The target is the SnoaL-like domain-containing protein from Pyricularia oryzae.

Target sequence: MATTPQQQTAERIIRHNKLRYLHCVDGGKIDELQELFLPSASFTFYERDGSVVNKFGLEWHFASGAAYYAFLQASVGAQPYQMIHMIDAGLFEHVSDDEVRVVWTLFYKSGPLDSLDKGHQDCGARLHETWKRVPGKDDWLLARMELRNIYARIVE

Starting minibinder sequence: MSLVEKLIKKAKEKGISKKKIIDIVESLLSKDIGSNALKIILYFLFEPPEAIEAIAEYDTEELKEILREIKEKLKE

Predicted complex (target, then binder):
């Protein structure tokens, strides 16, 4: 079945919101992200093998929008980083009029500002996201993000 | 050097401003984000893995006490 005009509008809004999120992350403008996440949003990072990313005994999972905002503020918002995120057009699945799932192919590079090579990483991932409509509005907020790593190269 | 003093020193070495650290700590103290998220955030602000090992067993209230001490030290 072809996408309806209403569904096409939802896809355009979600894509715009996603690009705005990525631009804010790239620029460290985390204060501008506070209205993109549902309070109940969840964010989980997975290794290529499907396990949750675990660093030093810490599972990389955030159970609320507040937790993820705090993480972004402390990481990209607080530190002198250079980064760029690129996404594709996305594969959309309309679950209902008020719930949309999308899969993005994501490439990103990041590293400290004081070095062009040490501490940098090149990453490729699939982002599996659920977006939900704001009641009574033609706008959408992020409810779930799963970053599933495909490729990661760290330059030391 | 105390754990708190080590954490503050590391954040400064990473180029994180005193004001930014205080703002982040105040935000974390005003929210309930869970111990796992707090540990990840402390890892990113203060590194390195040995600091994470030192707080690995801490519960949320113990982590918040660390945050309060950081705030107090930075305002001295």
């Amino acid at each position: 079945m072809a996408t309806t005009p209403q569904q096409q509008t939802a896809e355009r809004i979600i894509r715009h919101n996603k690009l705005r999120y990525l631009h804010c992350v790239d620029g460290g403008k985390i204060d501008e992200l506070q209205e993109l996440f549902l309070p109940s949003a969840s964010f989980t990072f997975y290794e290529r093998d499907g396990s949750v990313v675990n660093k030093f005994g810490l599972e990389w999972h955030f159970a609320s929008g507040a937790a993820y905002y705090a993480f972004l503020q402390a990481s990209v918002g607080a530190q002198p980083y250079q980064m760029i995120h690129m996404i594709d057009a996305g594969l959309f699945e309309h679950v209902s009029d008020d719930e949309v799932r999308v899969v993005w192919t994501l490439f990103y590079k990041s590293g400290p500002l004081d070095s062009l090579d040490k501490g940098h990483q090149d990453c490729g991932a699939r982002l599996h996201e659920t977006w939900k409509r704001v009641p009574g509005k033609d706008d959408w907020l992020l409810a779930r993000m799963e970053l599933r790593n495909i490729y990661a190269r760290i330059v030391e | 050097m105390s754990l708190v003093e080590k954490l503050i020193k590391k954040a400064k070495e990473k180029g994180i401003s005193k004001k930014k650290i205080i703002d982040i700590v105040e935000s974390l103290l005003s929210k309930d984000i869970g111990s796992n998220a707090l540990k990840i955030i402390l890892y990113f602000l203060f590194e390195p893995p040995e600091a994470i090992e030192a707080i690995a067993e801490y519960d949320t209230e113990e982590l918040k006490e660390i945050l309060r001490e950081i705030k107090e030290k930075l305002k001295e």

All structures and outcomes here are computed predictions rather than measurements, and real binding may differ.

Problem. In helix 3 of the starting binder, our first reference, F44 lies against the target's W60, F71 and S75, and its backbone hydrogen-bonds to target Q79. Is the target predicted to be bound less tightly after F44Y?

Solution. No, predicted binding is about equally tight, and the reference stays. Y44 makes the same contacts, suggesting that the added hydroxyl contributes little.

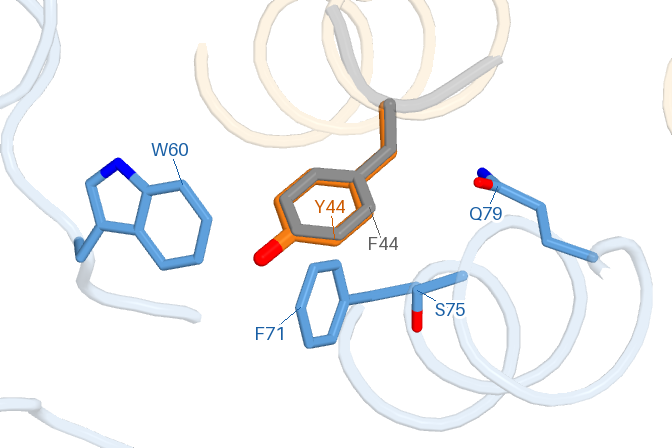
F44Y is shown with the old side chain gray, the new one orange, and target W60, F71, S75 and Q79 blue. Dashes in these pictures mark polar contacts in a single prediction; the discussion ignores those that don't recur across predictions.

Problem. Binder L28, in helix 2, grazes target A70. In helix 3, K39 rests on target L58, and I41 on target A70, F71 and A74. Does L28R+K39Q+I41M damage the modelled interface?

Solution. Yes, predicted binding suffers greatly. The mutant cannot be placed reliably on the target, so no contacts show which mutation is responsible.

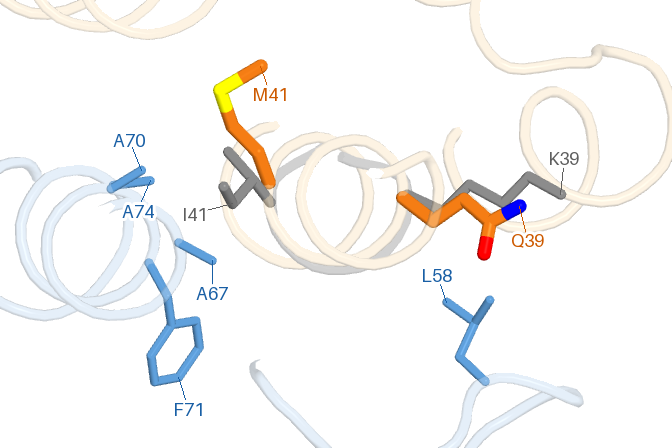
I41M and K39Q are laid onto the reference pose beside target L58, A70, F71 and A74.

Problem. Binder I40, in helix 3, nestles among the target's L58, W60, F62 and F71. Does I40Y impair predicted binding?

Solution. Yes, it is severely impaired in the prediction, and the pose becomes uncertain. This hydrophobic patch probably lacks room for a large ring.

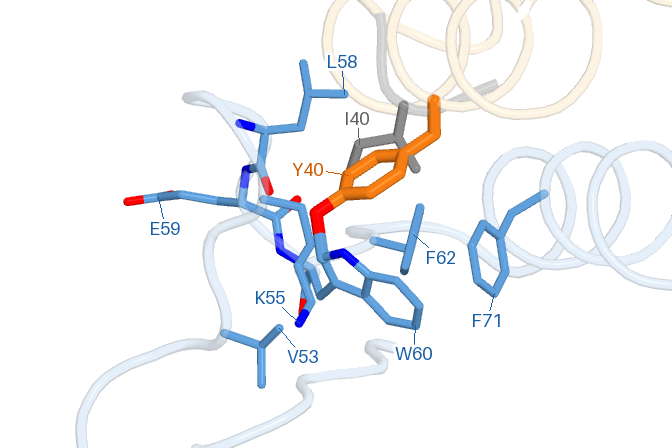
I40Y is shown with target residues including L58, W60, F62 and F71.

Problem. Binder Y43, in helix 3, leans on target F56. Would Y43W strengthen the modelled grip?

Solution. No, predicted binding stays roughly where it was, and Y43 remains. W43 still meets target F56, as binder I52 now does, but the larger ring seems to offer no advantage.

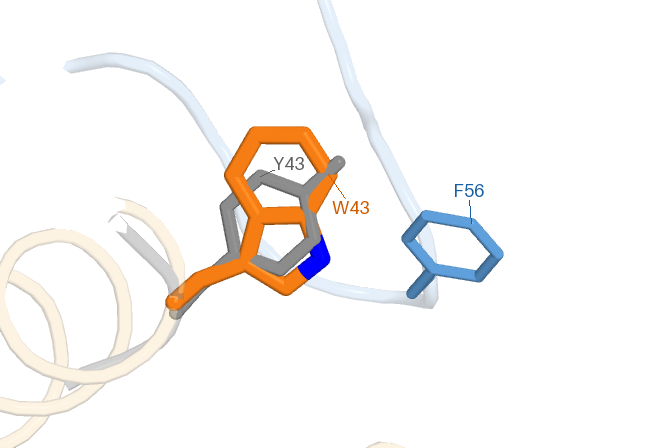
Y43W is shown beside target F56.

Problem. Binder G34, in the loop before helix 3, makes no consistent contact with the target. Is predicted binding lower or higher after G34D?

Solution. It is predicted to be higher, and this mutant becomes the reference. D34 only brushes target A63 and A67, which hardly explains the gain. Replacing flexible glycine may steady the loop.

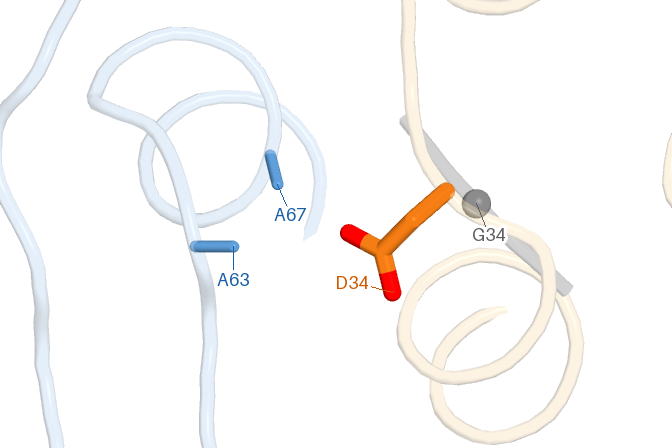
G34D is shown near target A63 and A67.

Problem. Binder A37, in helix 3, sits against target F62. If A37I were adopted, would it be worth keeping?

Solution. No, predicted binding declines sharply. I37 reaches target A67 as well as F62, and binder I41 gains target A74, but binder I33 loses target A67. The branched side chain may crowd a close fit.

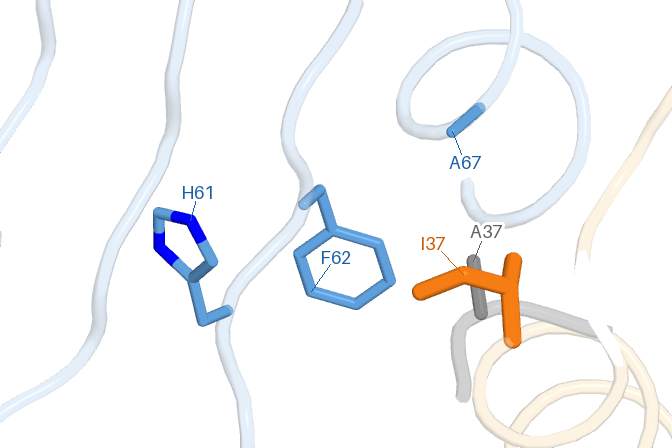
A37I is shown with target H61, F62 and A67.

Problem. In binder helix 3, Y43 touches target F56, while F44 contacts target W60, F71, S75 and Q79. Will the target be held less tightly in the model after Y43L+F44L?

Solution. No, it is predicted to be held more tightly, and both leucines join the reference. L43 keeps target F56, while L44 rests on target F71 and A74. Binder K20 trades target A78 for a hydrogen bond to the backbone of target G77, binder P48 gains target F56, and binder I40 loses target F71. Leucines may fit this aromatic surface better, though neither can be credited alone.

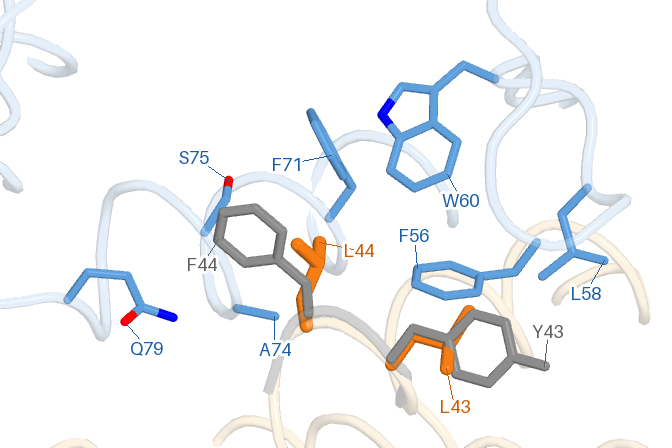
Y43L and F44L are shown with target residues including F56, W60, F71 and A74.

Problem. Binder K14, in helix 1, skims target Q79 and P80, and A37, in helix 3, meets target F62. Does K14L+A37D damage the predicted interface?

Solution. Yes, binding is expected to suffer badly, and no dependable pose emerges. A charge beside target F62 could be costly, but its effect cannot be separated from that of K14L.

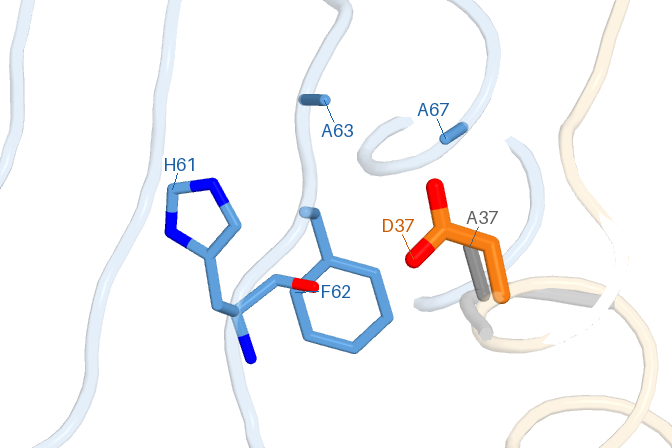
A37D is shown with target H61, F62, A63 and A67.

Problem. Binder loop residue D32 lightly touches target S64, and N36, in helix 3, hydrogen-bonds to the backbone of target E59. Does D32E+N36V impair modelled binding?

Solution. Yes, predicted binding is heavily impaired. The binder adopts another pose, with V36 against target S75 and Q79 and E32 lacking a stable partner. Valine's side chain cannot hydrogen-bond, so an anchor may have been lost.

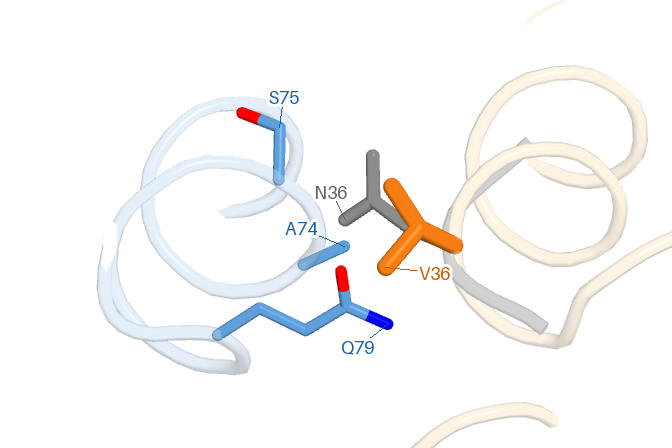
N36V is shown near target A74, S75 and Q79, with the old binder laid onto the new pose.

Problem. Binder loop residue I16 rests on target A78, and L43, in helix 3, on target F56. Would I16M+L43M strengthen the predicted grip?

Solution. No, the predicted grip weakens. M43 touches target W60 as well as F56, but M16 has no lasting contact. Binder I24 loses target Q73 and A74, and binder S27 loses its hydrogen bond to target Q73. These losses plausibly outweigh the added contact.

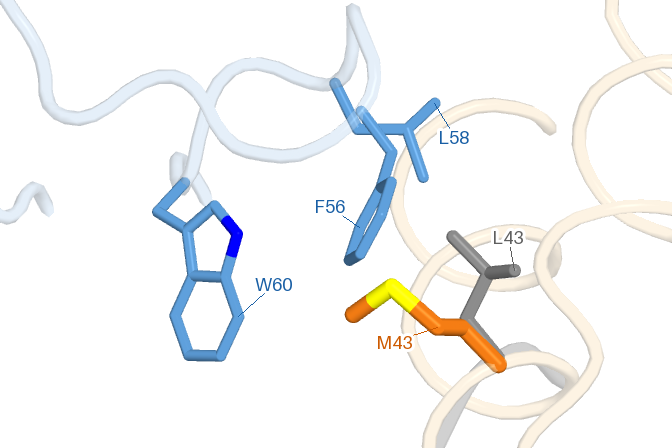
L43M is shown with target F56, L58 and W60.

Problem. Binder loop residue D34 brushes target A63 and A67. Is computed binding lower or higher after D34W?

Solution. It is predicted to be much lower, with no trustworthy pose. A bulky indole may not fit this loop, even though aspartate touches so little.

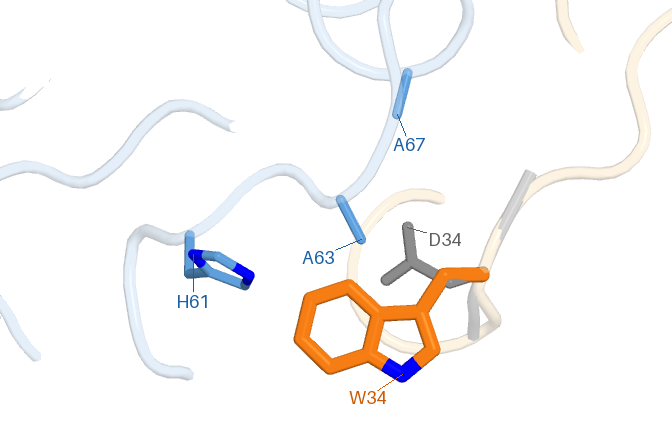
D34W is laid onto the reference pose near target H61, A63 and A67.

Problem. Binder loop residues I16 and P48 touch target A78 and F56 respectively, and N36, in helix 3, bonds to the backbone of target E59. Would I16Y+N36Y+P48F be worth keeping?

Solution. No, expected binding falls steeply, and the binder's placement is unresolved. Added aromatic bulk or loss of the N36 hydrogen bond could be responsible.

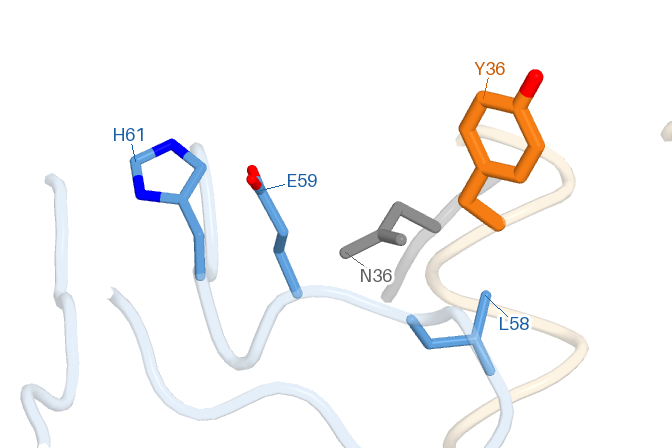
N36Y is laid onto the reference pose near target L58, E59 and H61.

Problem. Binder S27, in helix 2, hydrogen-bonds to target Q73. Loop residue I33 touches target A67, and I52, in helix 4, touches target F56. Is the target predicted to be bound less tightly after S27A+I33E+I52Y?

Solution. Yes, far less tightly in the model. A27 meets target A66 but cannot make the hydrogen bond, E33 merely grazes target S64, and Y52 keeps target F56. Among other shifts, binder K31 and P48 lose target A66 and F56, and binder D23 approaches target D31. Lost contacts and repulsion between these aspartates may both contribute.

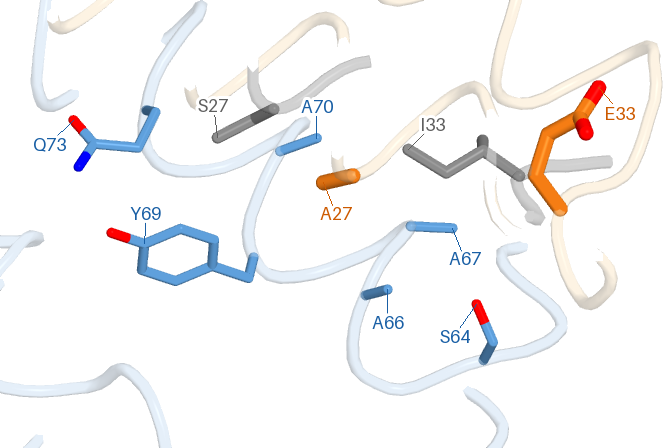
I33E and S27A are shown with target residues including S64, A66, A67 and Q73.

Problem. Binder loop residue I16 contacts target A78, and N36, in helix 3, bonds to the backbone of target E59. Does I16M+N36M damage the modelled interface?

Solution. Yes, predicted binding suffers severely. The pose changes, leaving M36 on target S75 and Q79 and M16 just reaching target L58. The resemblance to the mutant containing N36V suggests that N36 helps set the pose, although neither mutant changes it alone.

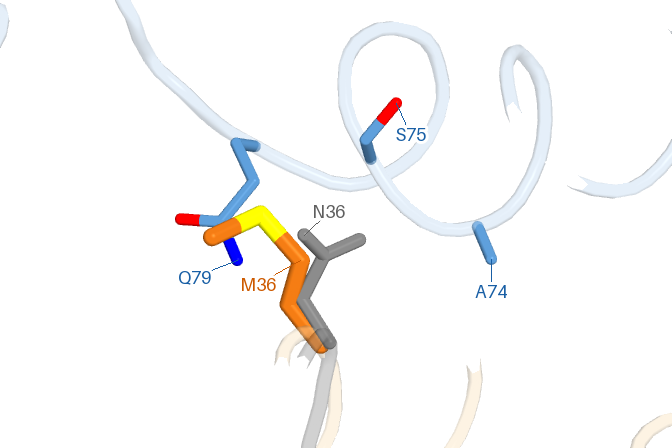
N36M is shown near target A74, S75 and Q79, with the old binder laid onto the new pose.

Problem. Binder loop residue D32 grazes target S64, and A37, in helix 3, sits on target F62. Does D32T+A37D impair predicted binding?

Solution. Yes, the predicted loss is large. The backbone of T32 hydrogen-bonds to target S64, and D37 touches target F62 and A67 while bonding to the backbone of A63. However, binder S27, K31 and L45 lose target Q73, A66 and A74 respectively. The new contacts may not repay the cost of extra bulk and charge at position 37.

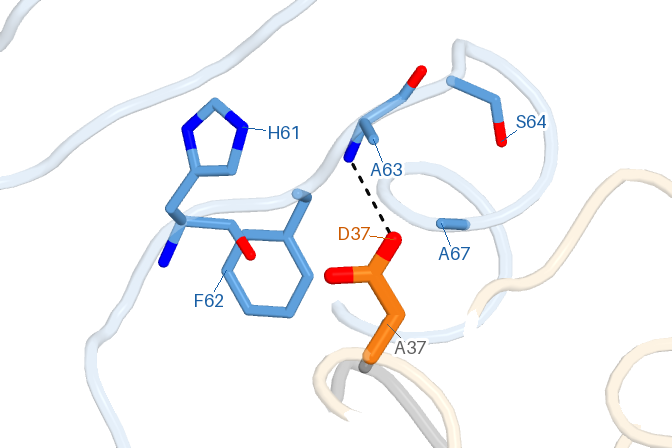
A37D is shown with target H61, F62, A63, S64 and A67.

Problem. Binder S27, in helix 2, hydrogen-bonds to target Q73. Loop residue K31 touches target A66, and I41, in helix 3, touches target A70 and F71. Would S27T+K31R+I41V strengthen the modelled grip?

Solution. Yes, predicted binding strengthens, and the mutant becomes the reference. T27 keeps the hydrogen bond and adds packing against target Y69 and A70. R31 keeps target A66 and hydrogen-bonds to target Q34. V41 retains only target A70, and binder L45 loses target A74. Threonine's extra methyl and arginine's reach may help, but no mutation is tested separately.

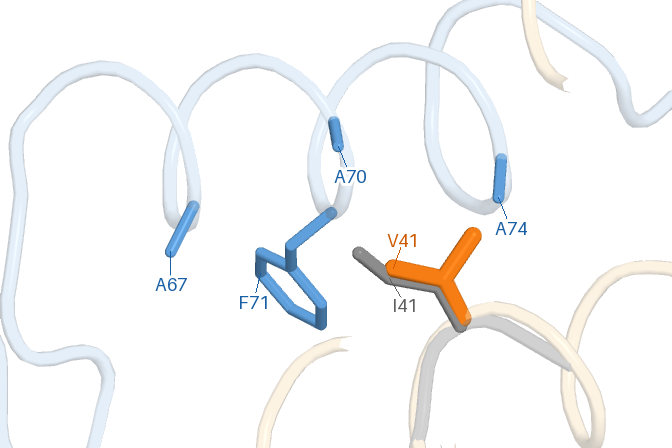
I41V is shown with target A67, A70, F71 and A74.

Problem. In binder helix 3, K39 touches target L58, I40 touches target L58, W60 and F62, and V41 touches target A70. Is predicted binding lower or higher after K39G+I40F+V41Y?

Solution. It is computed to be far lower, and no reliable pose is found. As with I40Y, crowding is plausible, and glycine may also destabilize the helix.

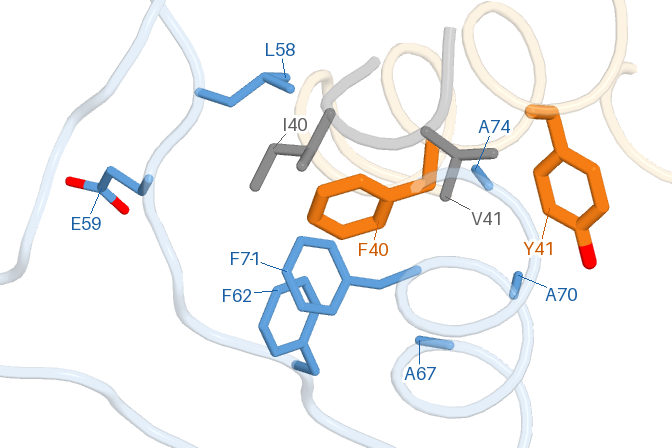
I40F and V41Y are shown with target residues including L58, F62, A70 and F71.

Problem. Binder I24, in helix 2, lies against target Q73 and A74. If I24F were adopted, would it be worth keeping?

Solution. No, predicted binding declines greatly. F24 keeps both partners, and binder L44 and L45 gain target S75 and A74, but binder T27 loses target A70 and its hydrogen bond to target Q73. The ring may wedge helix 2 away from the target.

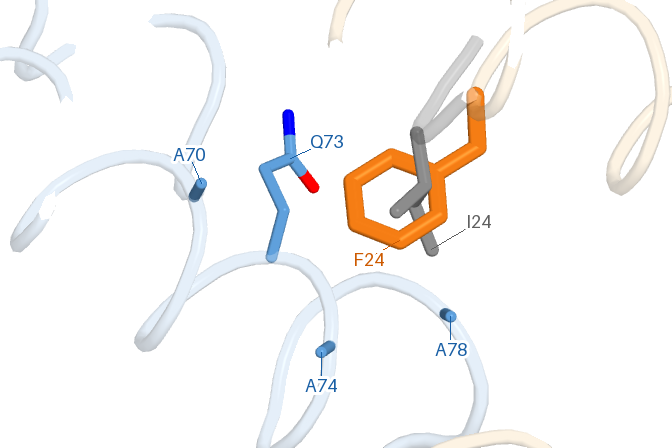
I24F is shown with target A70, Q73, A74 and A78.

The best design overall carries S27T+K31R+G34D+I41V+Y43L+F44L. It is predicted to bind far better than the starting design, through a confidently modelled interface.

Final sequence: MSLVEKLIKKAKEKGISKKKIIDIVETLLSRDIDSNALKIVLLLLFEPPEAIEAIAEYDTEELKEILREIKEKLKE

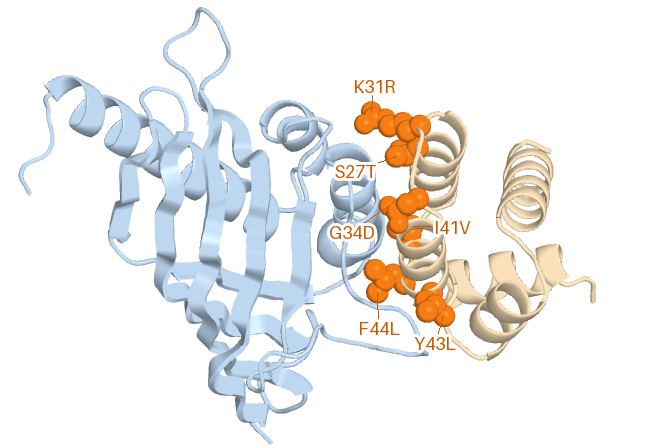
The final complex is shown with the target pale blue, the binder pale orange, and side chains that differ from the start as orange spheres.

The predictions favor a binder whose helix 3 meets the target's aromatic surface with compact aliphatic side chains. Binder A37 sits on target F62, I40 on target L58, W60 and F62, and V41 on target A70. Leucines at 43 and 44, facing target F56, F71 and A74, are favored as a pair over the original rings.

Around this core, the favored design places hydrogen bonds from binder N36 and K20 to the backbone of target E59 and G77, from T27 to target Q73, and from R31 to target Q34. Binder I16, I24 and I33 cover target alanines, while P48 and I52 help enclose target F56. At binder position 34, aspartate is preferred to glycine.

The predictions argue most directly against aromatic rings at binder positions 24, 34 and 40, and against added bulk at 37. On the less certain evidence of combined mutations, they also disfavor replacing I16 or N36 and placing a negative charge at 33 or 37.